Engineer: This site on a bacterial DUF5655 domain-containing protein mixes nonpolar helical surface with charged side chains and exposed backbone, so a binder has to cover greasy patches while still satisfying polar groups.

The target is: MNKYLSCSEIYDAMKSLAINQTIERKYAYEFKLTNGQVIYVKRLLDSQAYQDEPFRLMIHPALFALKTELQQIEGVKFKFGEKGNMNTAFAKYPNSSTSQSKSNPTKYGIGVNFKSEQALKELINFLRNLVTE

The starting design, a 78-residue minibinder, is: SLEKMIKKMKKQLKKQGGLSDKEAEKIANKAIKNAAKQSKGKISKRDLLRALISALFAAGQYRLFVQIIQSIADEALQ

Modelled complex:
């Protein structure tokens, strides 16, 4: 029974939303919303797709301040700590507190997994609409 | 008070963000303008916090951004 979207399913959903993909790196895709937000999608093999971990999409960690609103979105699982959410490929995100390399530090985000494409669309719509247009 | 939060916001943008007074004022004013659009009355601290987060993303201020939000959000969330 499928419980969560794979990295490839998340990637396809992001592309179907016509979100600008700015960078492809070895370990992650970078997407940029028109409001300046940056999202990373990991490039993990689909063999772990149906579990609630690892977390496959990252949003900017400053969004912790909107935790209450984020957690109202149905079908989305969040992890707000750095553990399991670190990668050198998250280039625009802040350095992790445990980074040991100054030349290529690890960065961190808020980890996100989705039970459905609709859940992903709802998160993206929330992020797009942080302020009223 | 909202006025106290605005002063702290401008101070933290300059201090932790490394922004000039002009840059900090521009981001702060955009945040205030956007927060006013979201409010049905008096601008809430939560509306201002959302608007600041949005203004910082729009300005491409990613890496020190968490520290700025943390310093302000504790006051806004209490």
């Amino acid at each position: 029974m499928n419980k969560y979207l794979s990295c490839s399913e998340i990637y396809d959903a992001m592309k179907s939303l016509a979100i600008n993909q700015t960078i492809e790196r070895k370990y992650a895709y970078e997407f940029k919303l028109t409001n300046g937000q940056v999202i990373y999608v990991k490039r993990l093999l689909d063999s772990q797709a149906y579990q609630d971990e690892p977390f496959r999409l990252m949003i900017h960690p400053a969004l912790f301040a909107l935790k209450t609103e984020l957690q109202q979105i149905e079908g989305v699982k969040f992890k707000f700590g750095e553990k399991g959410n670190m990668n050198t490929a998250f280039a625009k995100y802040p350095n992790s507190s445990t980074s040991q390399s100054k030349s290529n530090p690890t960065k961190y985000g808020i980890g996100v997994n989705f039970k459905s494409e609709q859940a992903l669309k709802e998160l993206i719509n929330f992020l797009r609409n942080l302020v009223t247009e | 008070s909202l006025e106290k939060m605005i002063k702290k916001m401008k101070k933290q943008l300059k201090k932790q963000g490394g922004l000039s007074d002009k840059e900090a004022e521009k981001i702060a004013n955009k945040a205030i303008k956007n927060a006013a659009k979201q409010s049905k009355g008096k601008i809430s601290k939560r509306d201002l916090l959302r608007a600041l987060i949005s203004a910082l993303f729009a300005a491409g201020q990613y890496r020190l951004f968490v520290q700025i939000i943390q310093s302000i959000a504790d006051e806004a969330l209490q």

How do they meet?

Analyst: Every structure and binding effect here is predicted by computation, not measured. The binder mainly presents helix 3, helix 4 and the loop between them to the target's stretch from H60 to E69 and to its last few residues.

Engineer: What happens with Y62H/Q70E?

Analyst: Computed binding goes up, and this mutant becomes the running best. In the loop, histidine keeps the backbone hydrogen bond to target H60 but sheds tyrosine's other contacts. On helix 4, glutamate gives up glutamine's contact with target F64. Elsewhere, binder Q38 gains a hydrogen bond to target T132, and binder R50 a salt bridge with target E69. Those gains may explain the result, but neither change can be credited alone.

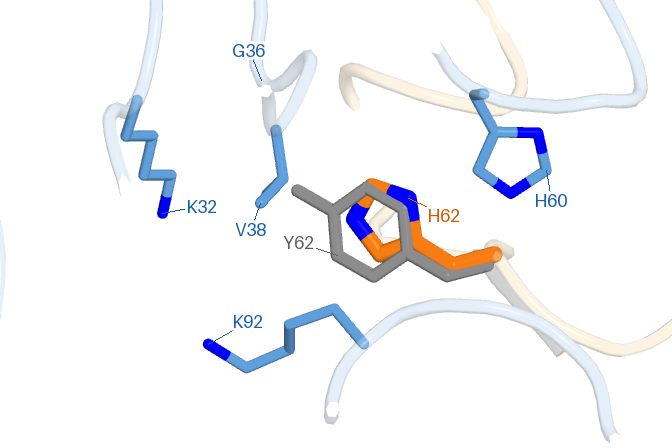
Y62H near target G36, H60 and K92, with the old side chain gray, the new one orange and target residues blue. These views use one predicted model apiece and draw its polar contacts as dashes; the text follows the consensus of the predictions, so the two can differ.

Engineer: With both carried forward, what about L49F on helix 3?

Analyst: It is predicted to be severely damaging. Either side chain rests against target A65, but binder R50 loses its hydrogen bond to the backbone of target N129, and binder S54 leaves target L130. The ring may nudge the helix out of position.

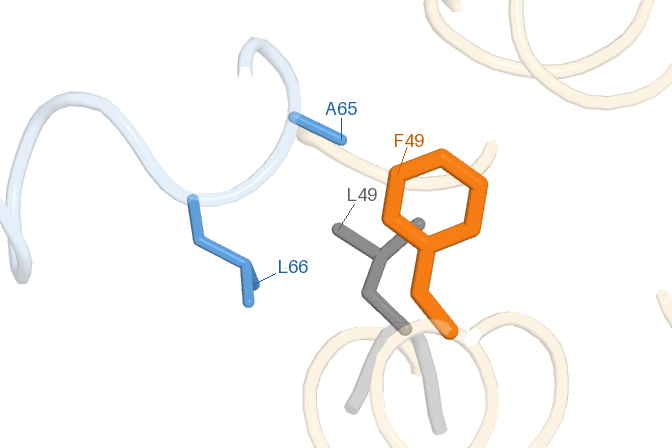
L49F beside target A65 and L66.

Engineer: And F57T, further along that helix?

Analyst: Computed binding goes down sharply. Phenylalanine lies against target Q37, H60 and L63, a space that the small, polar threonine probably cannot fill. The mutant has no reliable placement on the target.

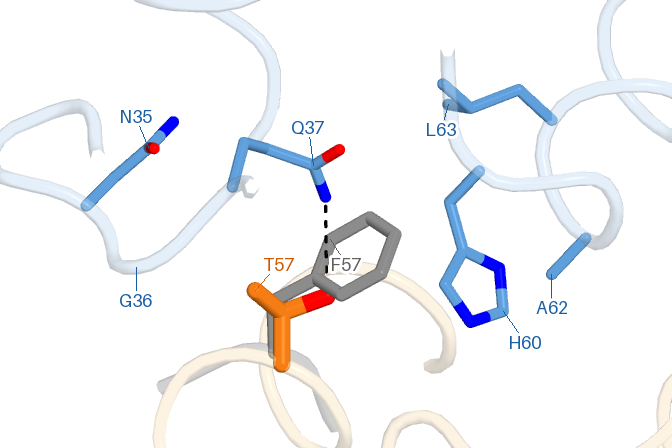
F57T among target Q37, H60 and L63.

Engineer: How does S54W/H62S fare?

Analyst: The pair is predicted to be very damaging. Tryptophan on helix 3 still touches target L130, and the loop serine keeps the backbone bond to target H60. However, binder Q38 and R50 lose their hydrogen bonds to target T132 and L130, respectively. Crowding by tryptophan is plausible, though the changes cannot be separated.

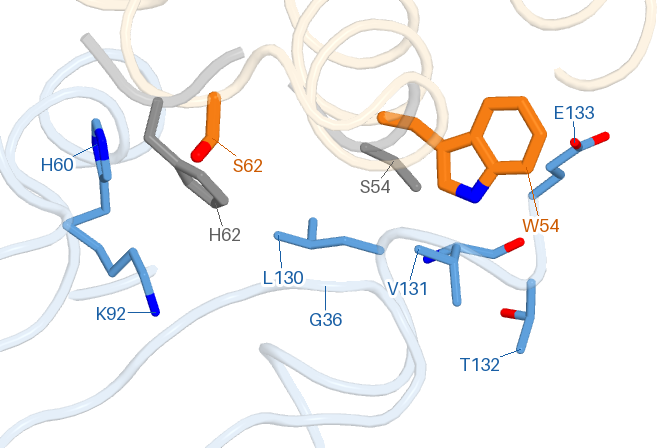
S54W/H62S with target H60, L130 and T132.

Engineer: What about L49F/R50S?

Analyst: Computed binding falls steeply, and the bound arrangement becomes uncertain. In the running best, R50 lies along target L66 and L130, pairs with target E69 and donates hydrogen bonds to the target backbone at N129 and L130. Serine lacks that reach and charge, but L49F was already very damaging alone.

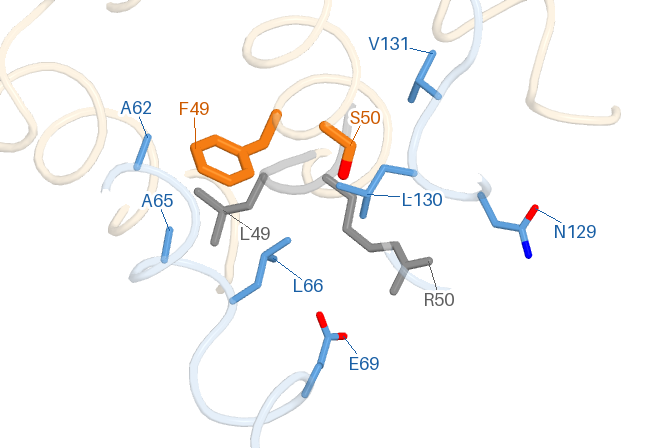
L49F/R50S near target A65, L66, E69 and L130.

Engineer: Does V66I, on helix 4, matter?

Analyst: It is predicted to be tolerated, with about the same binding, so the running best keeps valine. Both branched, nonpolar residues touch target A62, and contacts gained and lost elsewhere may offset each other.

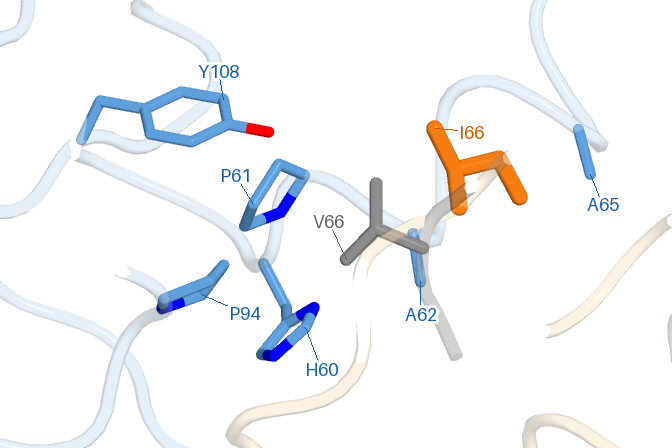
V66I beside target P61, A62 and A65.

Engineer: What does F57I/H62P do?

Analyst: Computed binding drops a long way. Isoleucine removes the ring that met target Q37, H60 and L63, while proline constrains the loop where its backbone bonded to target H60. Either could be responsible, and there is no dependable model of the new contacts.

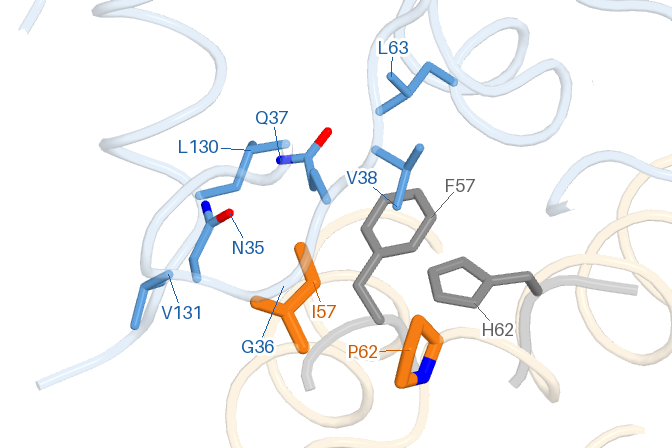
F57I/H62P near target G36, Q37 and L63.

Engineer: And R63I/V66L?

Analyst: This mutant is predicted to be damaging. The loop arginine hydrogen-bonded to the backbone of target A91, despite sitting near the target's positive K107; isoleucine touches target Y93 instead. Leucine extends valine's contact with target A62 to P61, F64 and P94, but binder R50 loses its salt bridge. The added packing apparently does not repay the lost polar interactions.

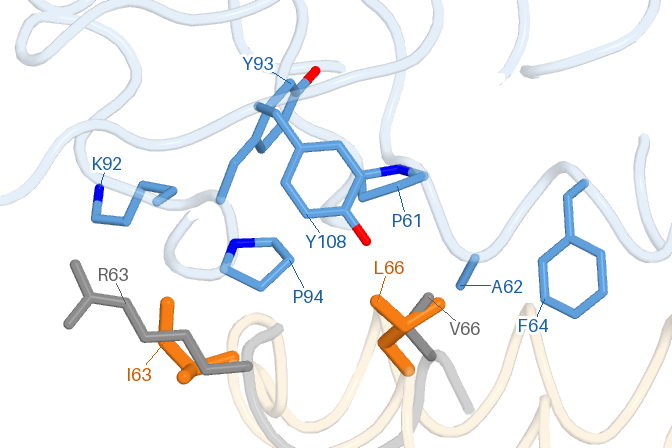
R63I/V66L with target P61, F64, Y93 and P94.

Engineer: What comes of F65Y in the loop?

Analyst: It is predicted to be advantageous, and joins Y62H/Q70E in the running best. Phenylalanine had no consistent contact, whereas tyrosine settles against target P94 and Y108 and hydrogen-bonds to the backbone of target N95. The added hydroxyl probably gives the ring a polar anchor.

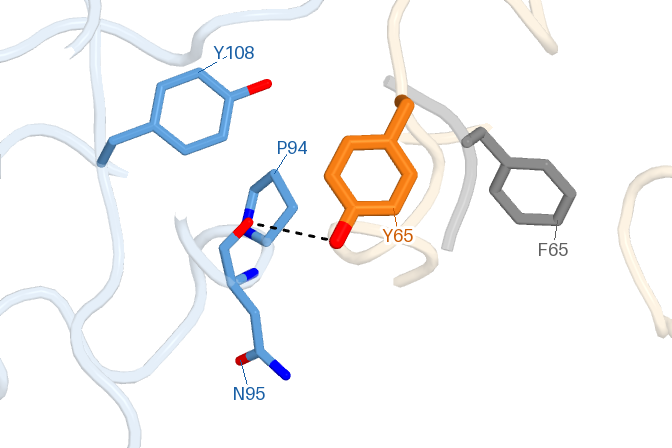
F65Y with target P94, N95 and Y108, the old binder superimposed on the new pose.

Engineer: On that background, what about H62P alone?

Analyst: Computed binding goes down heavily. In the running best, H62 now hydrogen-bonds to the backbone of target G36 and touches target K92, besides its backbone bond to target H60. Proline merely leans on H60. It has no hydrogen to donate from either backbone or side chain, which likely contributes.

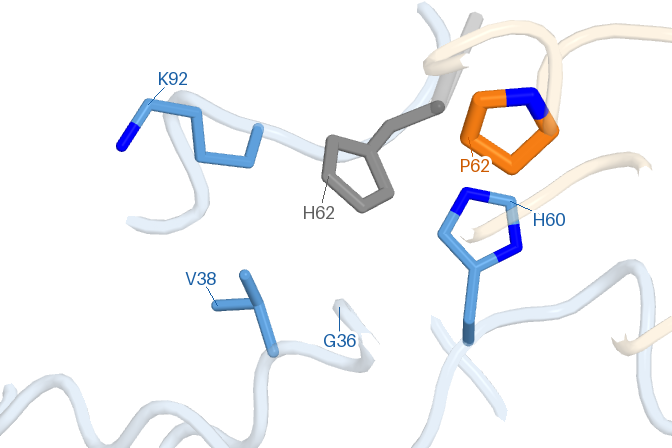
H62P beside target G36, H60 and K92.

Engineer: How about Q38N on helix 2?

Analyst: Computed binding is essentially unchanged, and glutamine stays. The shorter amide trades packing against target V131 for a hydrogen bond to the backbone of target T132, seemingly an even exchange.

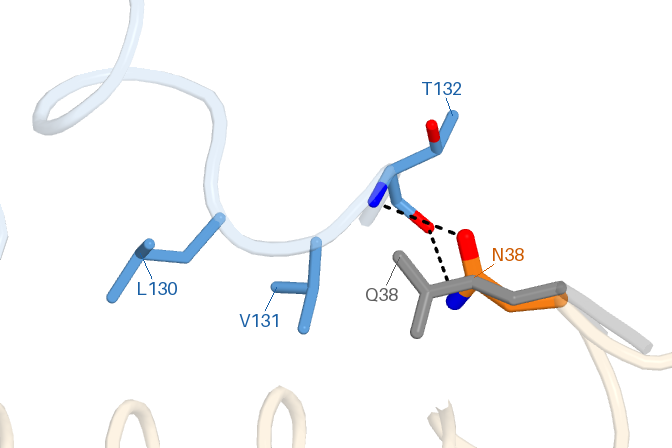
Q38N near target V131 and T132.

Engineer: What happens with R46L/F57Y?

Analyst: These helix 3 changes are predicted to be severely damaging, and the mutant cannot be placed with confidence. Leucine removes a positive charge beside target E69. Tyrosine adds a hydroxyl to the ring that sat among target Q37, H60, L63 and L130, where it may lack room or a partner. Neither effect is isolated.

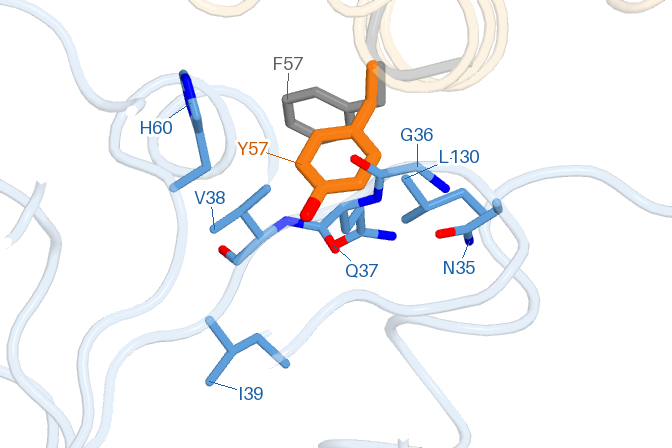
F57Y near target Q37, H60 and L130, the mutant superimposed on the earlier design's pose.

Engineer: And H62D?

Analyst: Computed binding goes down. Aspartate loses histidine's hydrogen bonds and only grazes target H60, K92 and P94, while binder Y65 comes away from target P94, N95 and Y108. A carboxylate cannot donate to a backbone carbonyl, and the disturbance seems to spread along the loop.

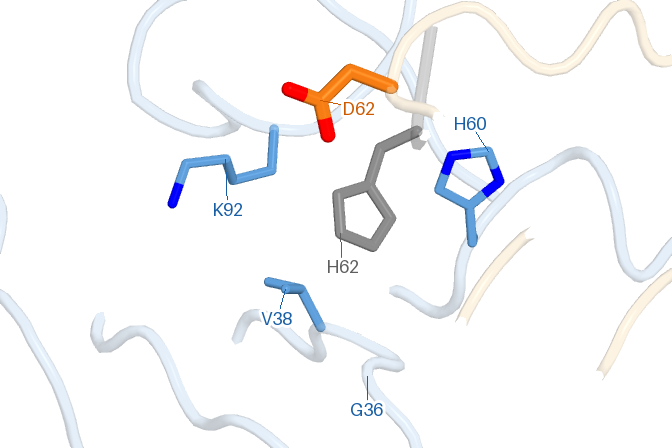
H62D with target G36, H60 and K92.

Engineer: What does S54Y do?

Analyst: The change is predicted to be damaging. Serine sat against target L130; tyrosine instead reaches target N35, V131 and E133, hydrogen-bonding to the last. These richer contacts do not explain the decline.

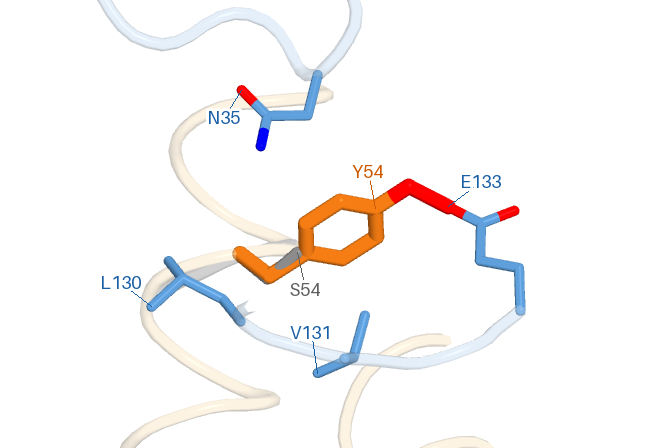
S54Y among target N35, L130, V131 and E133.

Engineer: How does R50L fare?

Analyst: Computed binding plunges. Leucine retains only the contact with target L66, losing the salt bridge and the bonds to the target backbone. Binder S54 and F57 also part from target L130, suggesting that arginine's polar tip holds this face of helix 3 in place.

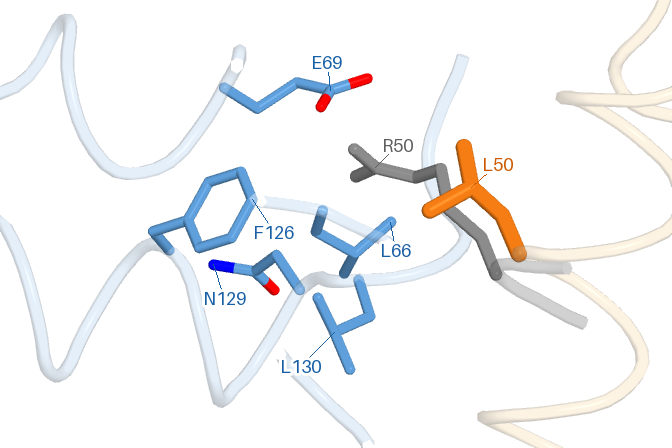
R50L near target L66, E69, N129 and L130.

Engineer: What about K37R/Q38F on helix 2?

Analyst: Together they lower computed binding. Where lysine only brushed target E133, arginine hydrogen-bonds to the backbone of target T132, and phenylalanine keeps glutamine's contact with target V131. Binder E70 loses its contact with target A65, but no clear cause emerges.

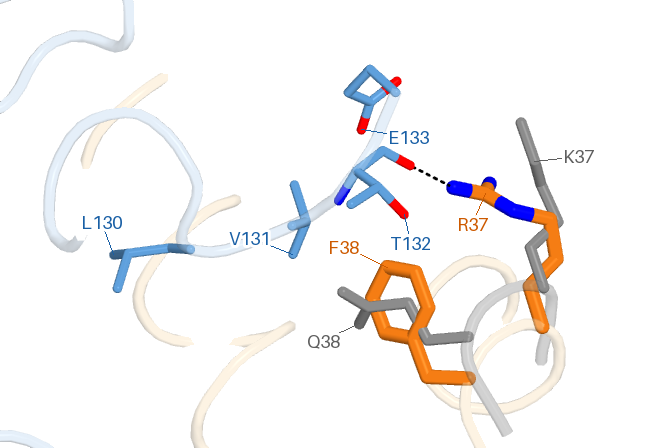
K37R/Q38F beside target V131, T132 and E133.

Engineer: And A51S on helix 3?

Analyst: It is predicted to be highly damaging. Both residues scarcely reach target V131, yet binder R50 loses its bond to target N129, and binder R46 and Y65 leave target E69 and P94, respectively. Serine is more polar and less suited to helices, so it may disturb the binder's own packing.

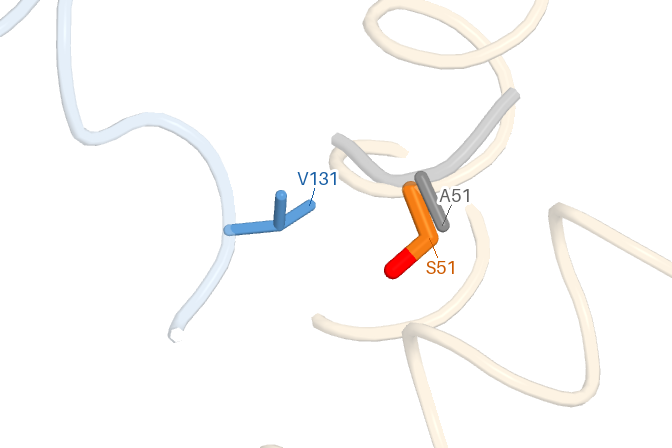
A51S near target V131.

Engineer: What is the effect of S54L?

Analyst: Computed binding goes down sharply. Leucine keeps serine's contact with target L130 and adds target T132, but binder R50 loses its salt bridge and its bond to target N129. New contacts from binder K30 and N34 to the target's tail suggest a rearrangement at the arginine's expense.

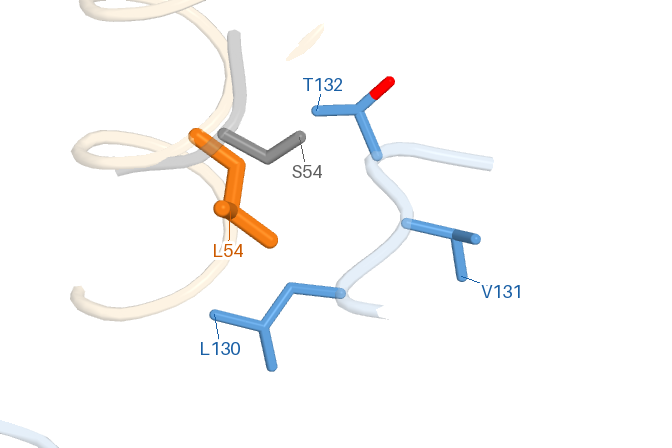
S54L with target L130, V131 and T132.

Engineer: Which design comes out best overall?

Analyst: Y62H/Q70E/F65Y, with computed binding far above the start and a confidently predicted interface.

Its sequence is: SLEKMIKKMKKQLKKQGGLSDKEAEKIANKAIKNAAKQSKGKISKRDLLRALISALFAAGQHRLYVQIIESIADEALQ

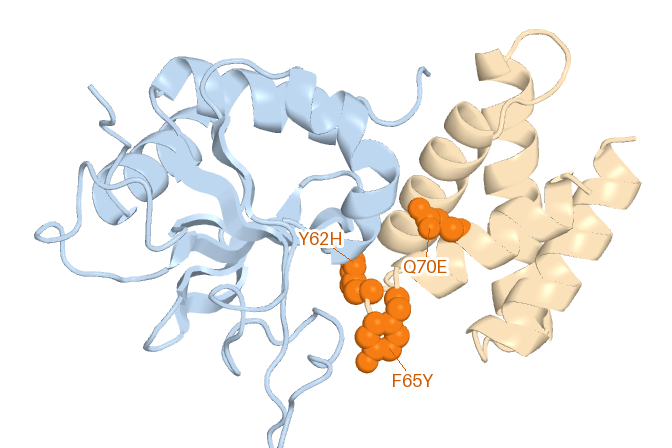
The whole final complex, with the target pale blue, the binder pale orange and the side chains of Y62H/Q70E/F65Y as orange spheres.

Engineer: So what does this target want from a binder?

Analyst: On helix 3, the predictions favor arginine at 50, linking target E69 to the target backbone at N129 and L130, and phenylalanine at 57, against target Q37, H60, L63 and L130. Between them, they favor keeping the small A51 and S54. In the loop, they favor rings that can donate hydrogen bonds: histidine at 62 for target G36, and tyrosine at 65 for target N95, the one gain traced to a single change. Binder positions 38 and 66 accept conservative replacements.

They argue against proline or aspartate at 62, phenylalanine at 49, serine at 51, bulky residues at 54 and removing the ring at 57. Extra nonpolar contact appears to be a poor trade when it costs R50 its polar partners.